Redesigning a nanobody against subtilisin inhibitor 1

The target is subtilisin inhibitor 1 from Triticeae: MSTAKTSWPEVVGWPAAQAVTQVGTDRPDVAIEVLPSGTNVTPGFSNKRVRVFFDGTGSVEATPTVG

The starting nanobody, numbered sequentially along its chain: DVQLVESGGGLVQPGGSLRLSCAYSGSTSRLIIVDWYRQAPGKERELVAGIIIGFDGGADSTNYADSVKGRFTISRDSAKNTVYLQMNSLKPEDTAVYYCNALMEEGSRAYAYWGQGTQVTVSS

The predicted pose of the binder on its target:
Amino acid sequence: MSTAKTSWPEVVGWPAAQAVTQVGTDRPDVAIEVLPSGTNVTPGFSNKRVRVFFDGTGSVEATPTVG
Amino acid sequence: DVQLVESGGGLVQPGGSLRLSCAYSGSTSRLIIVDWYRQAPGKERELVAGIIIGFDGGADSTNYADSVKGRFTISRDSAKNTVYLQMNSLKPEDTAVYYCNALMEEGSRAYAYWGQGTQVTVSS
């Protein structure tokens, strides 16, 4: 059984739309939340969720991870 | 299904103006970010302008490539589900196919969509 991808360090600094495309291609099974920098999020872990945070230019500011 | 349709391209003389439109479907979708890109023949696609949609009464945020600042303005009309790129003081270097790229939220998941492109030609 292959290990599913859980981290996208390569998309940091990308336009958020391109990062979302990459995550969705790699993991079609996860929900993808796209959030402005500093957004308070519901605590907890989910193995079916990736959060993508973007800065004021619309660029990914931190490594998206499953969680 | 979300669809993006660009329009407003055409042939214009240097110094002229055009307004591009990017119309999106989306009564069940929430628009997050729209970026305009352009690609001239033989060149890489480049980001031209972007708009981050203000949430719940907040102001939108806009950004521009240095090559178009002061000449291009991105804006939106949420009642018409349309984002505009107003292009003033056009130069031959602005000749390209222009694409809109929209990041939208549908339910619990975000998706990105591309339009088919609209040609802008700036020539004497």
């Amino acid at each position: 059984m292959s290990t599913a991808k859980t981290s996208w360090p390569e998309v940091v600094g990308w336009p958020a739309a391109q990062a979302v495309t990459q995550v969705g291609t790699d993991r079609p099974d996860v929900a993808i939340e796209v959030l402005p920098s500093g957004t308070n999020v519901t605590p907890g872990f989910s193995n079916k969720r990736v959060r993508v945070f973007f800065d004021g230019t619309g660029s990914v500011e931190a490594t998206p991870t499953v969680g | 299904d979300v669809q993006l349709v660009e329009s407003g391209g055409g042939l214009v003389q240097p110094g002229g103006s055009l307004r591009l439109s990017c119309a999106y479907s989306g009564s069940t979708s929430r628009l997050i970010i729209v970026d305009w890109y352009r690609q001239a023949p033989g060149k890489e696609r480049e980001l031209v302008a972007g708009i981050i949609i203000g949430f719940d009464g907040g102001a939108d945020s806009t950004n521009y490539a240095d090559s178009v600042k002061g000449r291009f303005t991105i804006s939106r009309d949420s009642a018409k589900n349309t984002v505009y790129l107003q292009m003033n003081s056009l130069k031959p270097e602005d000749t390209a196919v222009y694409y809109c790229n929209a990041l939208m939220e549908e339910g619990s998941r975000a998706y990105a969509y591309w339009g088919q492109g609209t040609q802008v030609t700036v020539s004497s």

All structures and outcomes here come from computed predictions, not from measurements of binding.

The first design, L103F+R109F, is predicted to bind much worse than the starting sequence. In the binder's CDR3 loop, L103 rests on a hydrophobic patch formed by target A16, A17, V20 and V34, while R109 hydrogen bonds to the backbone of target P28. The mutant has no reliable bound structure. A ring may crowd the patch, and phenylalanine cannot supply arginine's hydrogen bond.

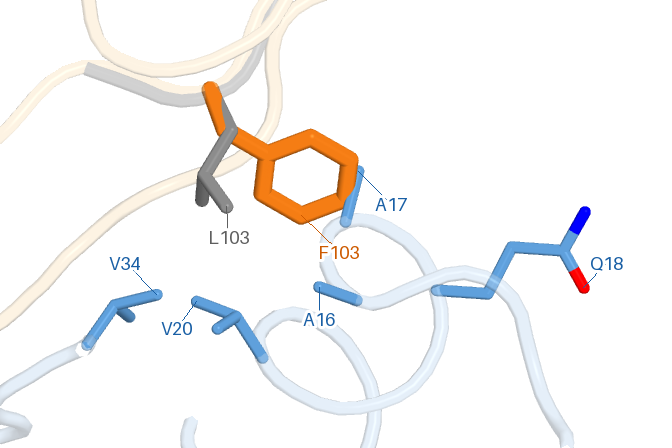
L103F overlaid on the parent pose, with the old side chain gray, the new one orange, and target A16, A17, V20 and V34 blue. In every panel, a dashed line is a polar contact in that particular model; the text counts only contacts that most of the models share.

D35A+L103H is also predicted to diminish binding sharply. Binder D35, in CDR1, only grazes target P15, whereas histidine at 103 would put a polar ring against nonpolar side chains. That mismatch is a plausible cause, though the complex is too uncertain to confirm it.

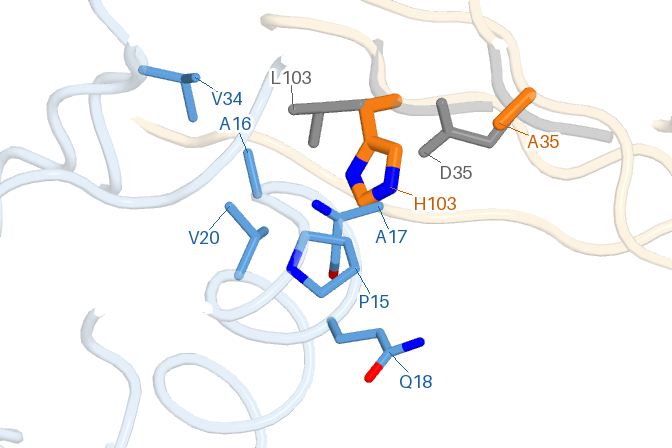
D35A+L103H overlaid on the parent pose, near target P15, A17, V20 and V34.

L103F+S108V+Y111V is predicted to be very damaging. In the parent's CDR3, S108 brushes target A31, I32 and E33, and Y111 just reaches target V20. The mutant cannot be placed with confidence. Since those contacts are light, suspicion falls mainly on L103F.

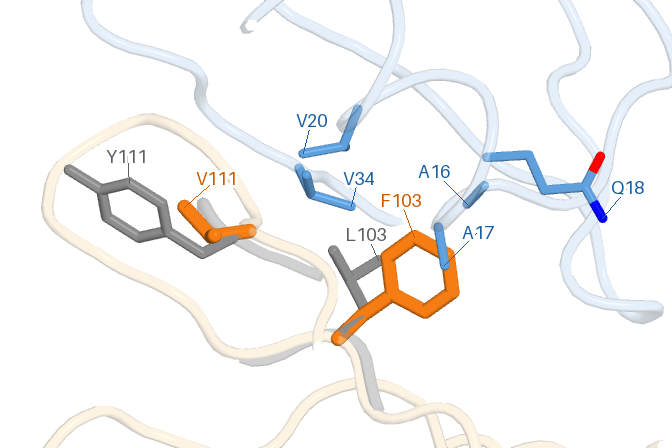
L103F+Y111V superimposed on the parent pose, beside target A17, V20 and V34.

With I52S+L103W+S108I, predicted binding is again far worse. Binder I52, in CDR2, lies against target F54, G56, T57 and G58. Serine would remove much of that nonpolar surface, and tryptophan may be too bulky for leucine's place, but no dependable pose emerges to separate the effects.

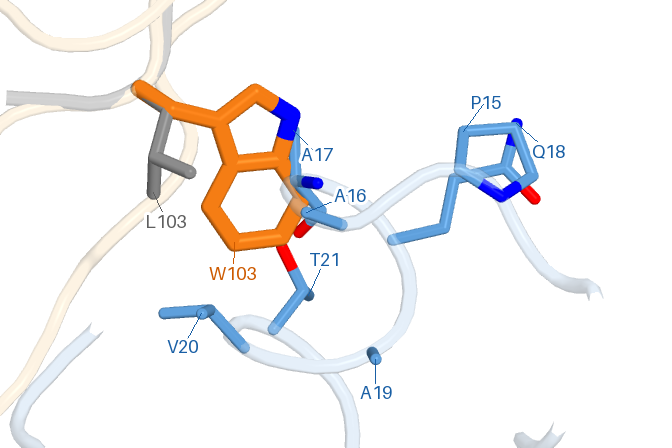
L103W overlaid on the parent pose, with target P15 through T21.

I33V+L103V is predicted to bind much worse. Binder I33, in CDR1, leans on target F54, so both mutations shorten a hydrophobic side chain at the interface. The model finds no convincing complex, which suggests that reach and shape matter as well as hydrophobicity.

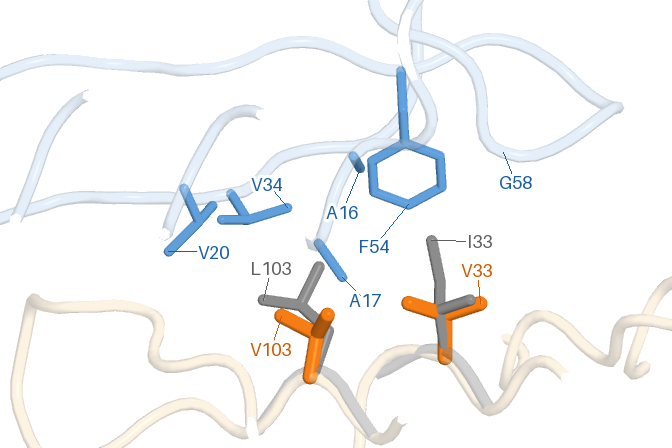
I33V+L103V superimposed on the parent pose, with target A17, V20, V34 and F54.

D35L+I52N+N101S is predicted to be strongly damaging, even with L103 intact. Binder D35 and CDR3 residue N101 only skim target P15 and A17, respectively, while I52N brings a polar amide to the contact around target F54. With the binding mode unresolved, any of the three could be responsible.

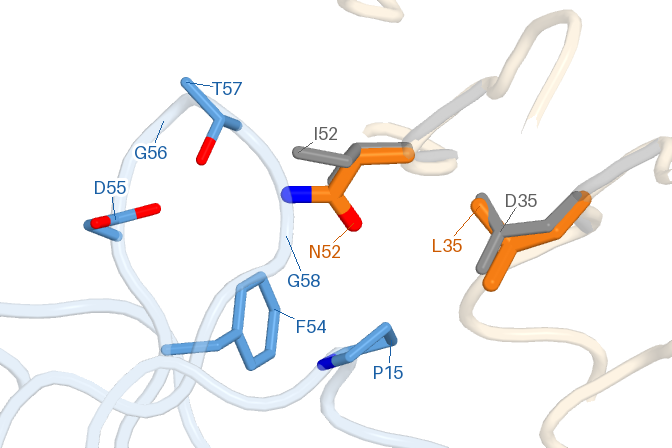
D35L+I52N overlaid on the parent pose, near target P15 and F54 through G58.

For L103A+R109F, the prediction is much worse binding and no trustworthy pose. Alanine would leave much of the target's hydrophobic patch uncovered. Phenylalanine at 109 would again forfeit the hydrogen bond to target P28, so both may contribute.

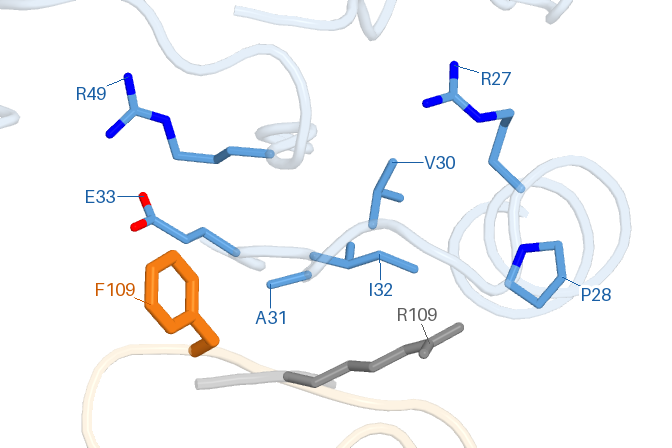
R109F with target P28, A31, I32 and E33.

S29Y+E105T is predicted to boost binding, and it becomes the parent sequence. Binder position 29, in CDR1, makes no lasting contact before or after, while T105 in CDR3 now grazes target V34. Elsewhere, binder I33 gains target G58 and binder A112 gains target V20, but I52 loses target F54 and R109 loses its bond to target P28. Removing a charge near a hydrophobic surface may help, though neither mutation is tested alone.

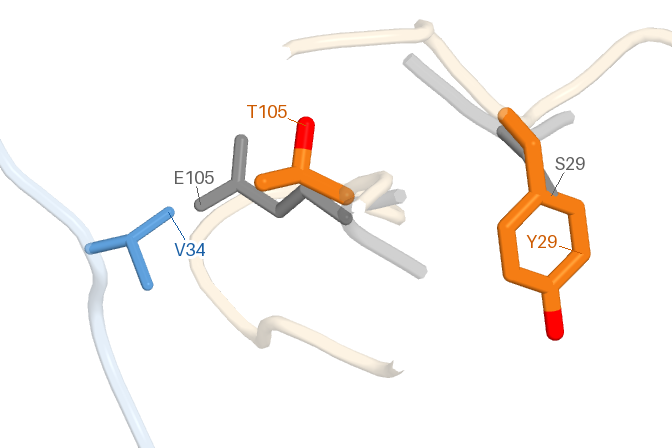
S29Y+E105T, shown with target V34.

On this new parent, I33V+L103F+T105F is predicted to bind far worse. It trims the binder side chain that meets target F54 and G58 and introduces two rings near target V34. Crowding is a reasonable guess, since no reliable complex is available to inspect.

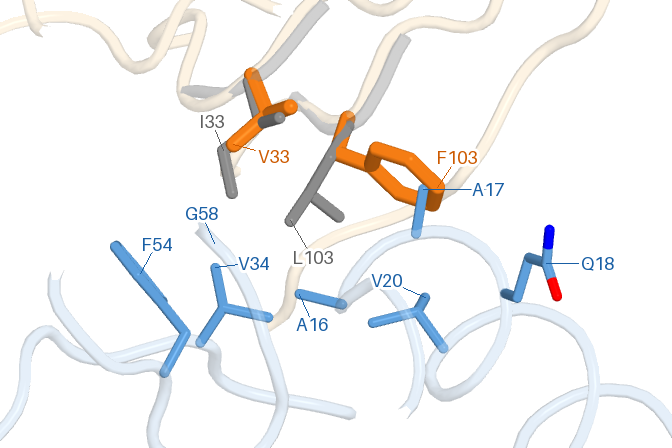
I33V+L103F overlaid on the parent pose, with target V20, V34, F54 and G58.

T28G+F55E+E106Y is predicted to be advantageous and is carried forward. Binder positions 28 in CDR1 and 106 in CDR3 have no persistent target contact in either form. In CDR2, F55 had rested against target P36 and F54, contacts that glutamate gives up, and binder I33 also loses target G58. The contacts do not explain this gain.

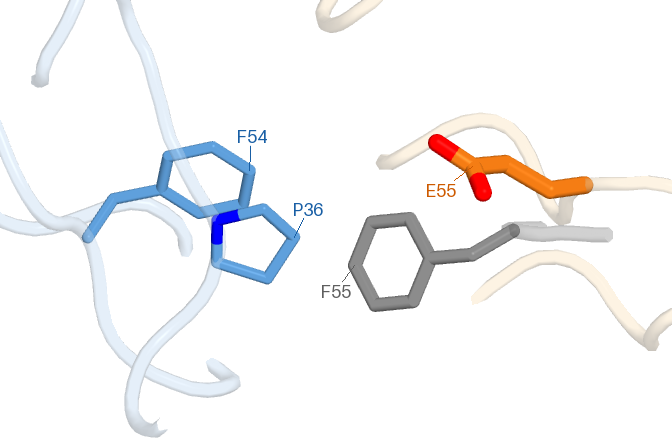
F55E with target P36 and F54.

N101Y+L103I+S108F is predicted to diminish binding greatly. In the current parent, binder N101 hydrogen bonds to target Q18. Tyrosine trades that for contact with target A17 and a hydrogen bond to T21. Binder I103 keeps target A17 and V20 but no longer packs against A16 or V34, and F108 stays peripheral. Isoleucine branches closer to the backbone than leucine, which may keep it from spanning the patch.

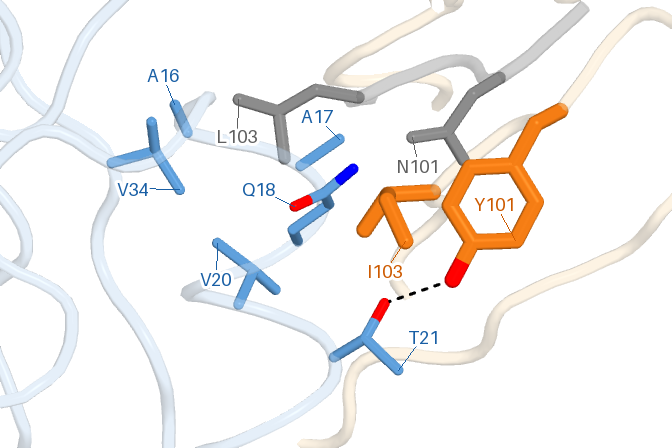
N101Y+L103I among target A16, A17, Q18, V20, T21 and V34.

Much worse binding is also predicted for N101T+L103F+A112W. Binder A112, in CDR3, sits against target A17 on the same helix that L103 touches. Enlarging both could hold the loop off that helix, and threonine may lose the bond to target Q18, although the resulting pose is uncertain.

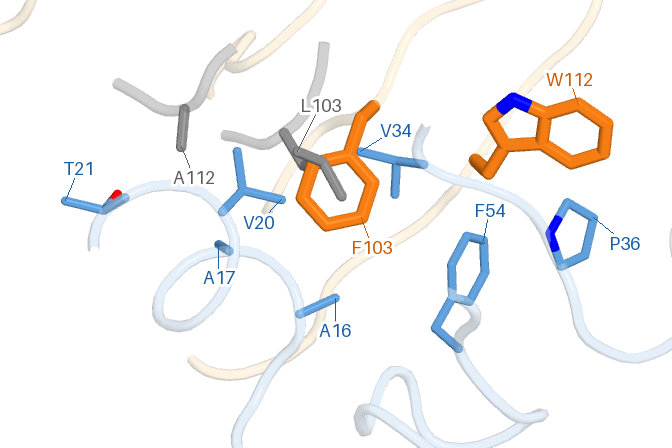
L103F+A112W with target A16, A17, V20, T21 and V34.

S108R+A110I is predicted to be highly damaging, leaving no well-defined complex. In the parent's CDR3, A110 forms a backbone-to-backbone hydrogen bond with target I32 and nestles against that residue and target V34. Such pairing needs the chains to approach closely, which a bulky, branched side chain may prevent.

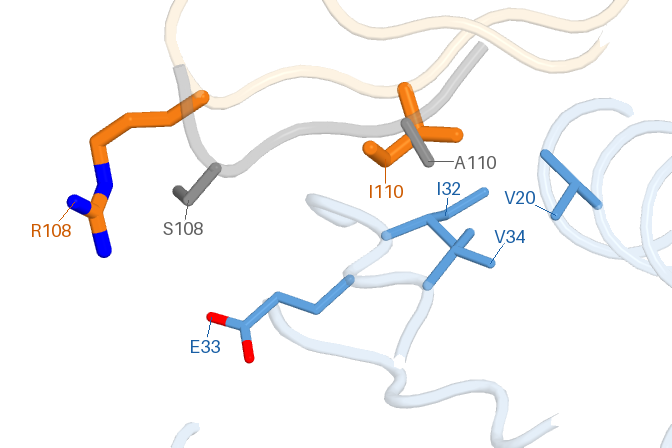
S108R+A110I beside target V20, I32, E33 and V34.

I52V+I53V+E55R, all in CDR2, is predicted to bind better and becomes the parent sequence. Where I52 pressed against target G56, T57 and G58, valine only brushes them and target F54. Position 53 still has no stable contact. Binder R55 reaches target P36, and binder I33 regains target G58. Arginine's long aliphatic stem may suit the proline ring, but its share of the gain is not isolated.

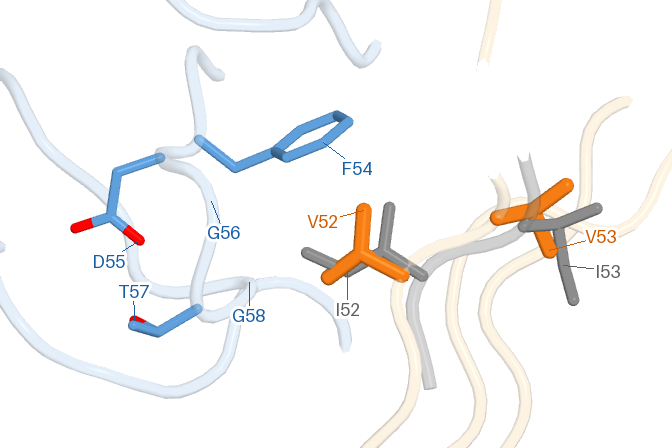
I52V+I53V with target F54 through G58.

R55M+S108R is predicted to be tolerated, with binding about unchanged, so the parent sequence stays. Methionine keeps the contact with target P36, consistent with that contact needing no charge. Binder R108 forms a salt bridge with target E33 but also approaches the target's positively charged R49 and R51, so attraction and repulsion may cancel.

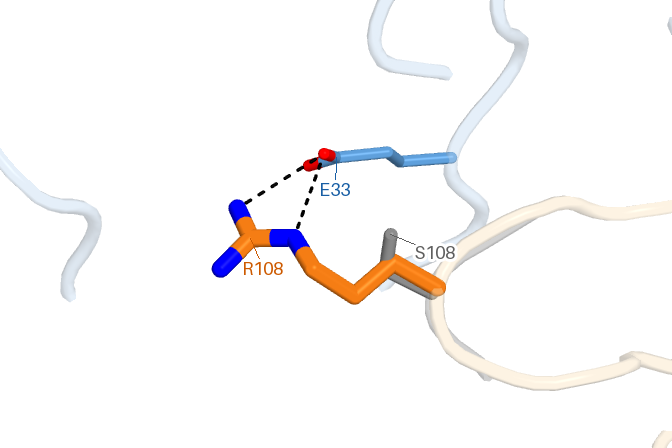
S108R with target E33.

L103P+S108R+R109K is predicted to bind far worse, and its placement is unreliable. Proline would both shrink the side chain covering the hydrophobic patch and constrain the CDR3 backbone. That seems a likelier cause than lysine at 109, where the parent's arginine now lies against target A31.

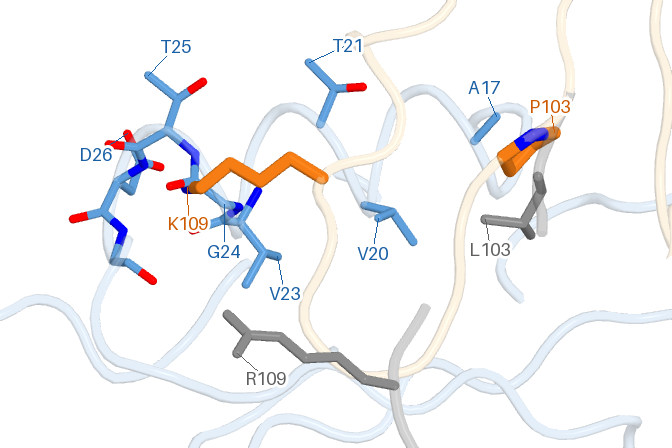
L103P+R109K overlaid on the parent pose, with target A17, V20, T21 and V23 through R27.

S108K+A110I+Y111L is predicted to diminish binding severely. Binder S108 and Y111 touch the target only lightly, while A110 pairs with the backbone of target I32. No credible pose results. Both designs containing A110I fare poorly, suggesting limited room there, though neither changes it alone.

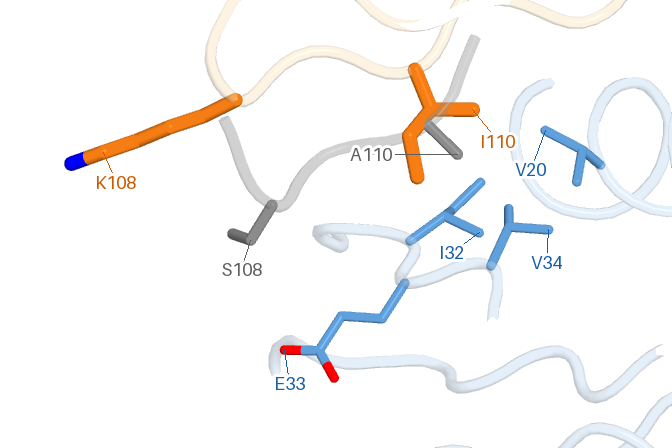
S108K+A110I beside target V20, I32, E33 and V34.

The best design overall carries T28G+S29Y+I52V+I53V+F55R+E105T+E106Y. It has a confidently modelled interface and is predicted to bind much better than the start.

Its sequence is: DVQLVESGGGLVQPGGSLRLSCAYSGSGYRLIIVDWYRQAPGKERELVAGIVVGRDGGADSTNYADSVKGRFTISRDSAKNTVYLQMNSLKPEDTAVYYCNALMTYGSRAYAYWGQGTQVTVSS

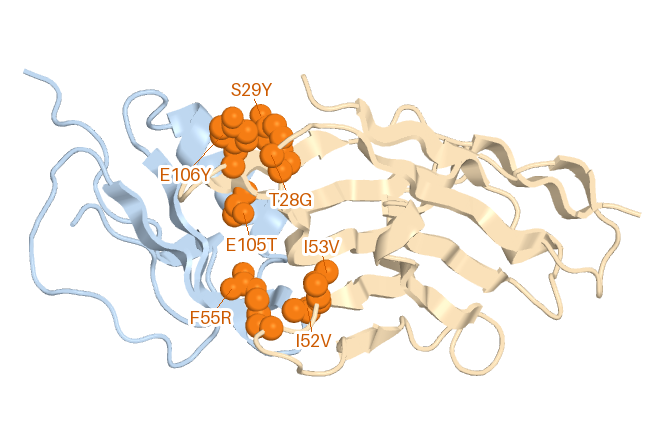
The final complex, with the target pale blue, the binder pale orange and side chains that differ from the start as orange spheres.

The predictions favor a binder that keeps leucine at 103, spanning target A16, A17 and V20 on the helix and V34 on the strand. Every design replacing it, whether with something larger, smaller, polar or differently branched, is predicted to bind much worse, although each carries other mutations too. Small side chains appear to suit the nearby positions, with binder A110 pairing with the backbone of target I32 and binder A112 fitting against target A17.

Around that core, the favored design sets hydrophobic binder I32 and I33 against target F54, and binder R109 against target A31. Its framework adds hydrogen bonds from Y37 to target Q18 and from N63 to the backbone of target T57, though neither position is varied. Binder position 52 accommodates isoleucine or valine, and a long side chain at 55 can reach target P36.

The predictions argue against bulk at 110 or 112 and, more tentatively, against polar residues at 52 or replacing N101. The design that adds a salt bridge to target E33 shows no net predicted benefit. The predicted gains come from adjusting CDR2 and the loop positions at the edge of the interface while leaving its hydrophobic center intact.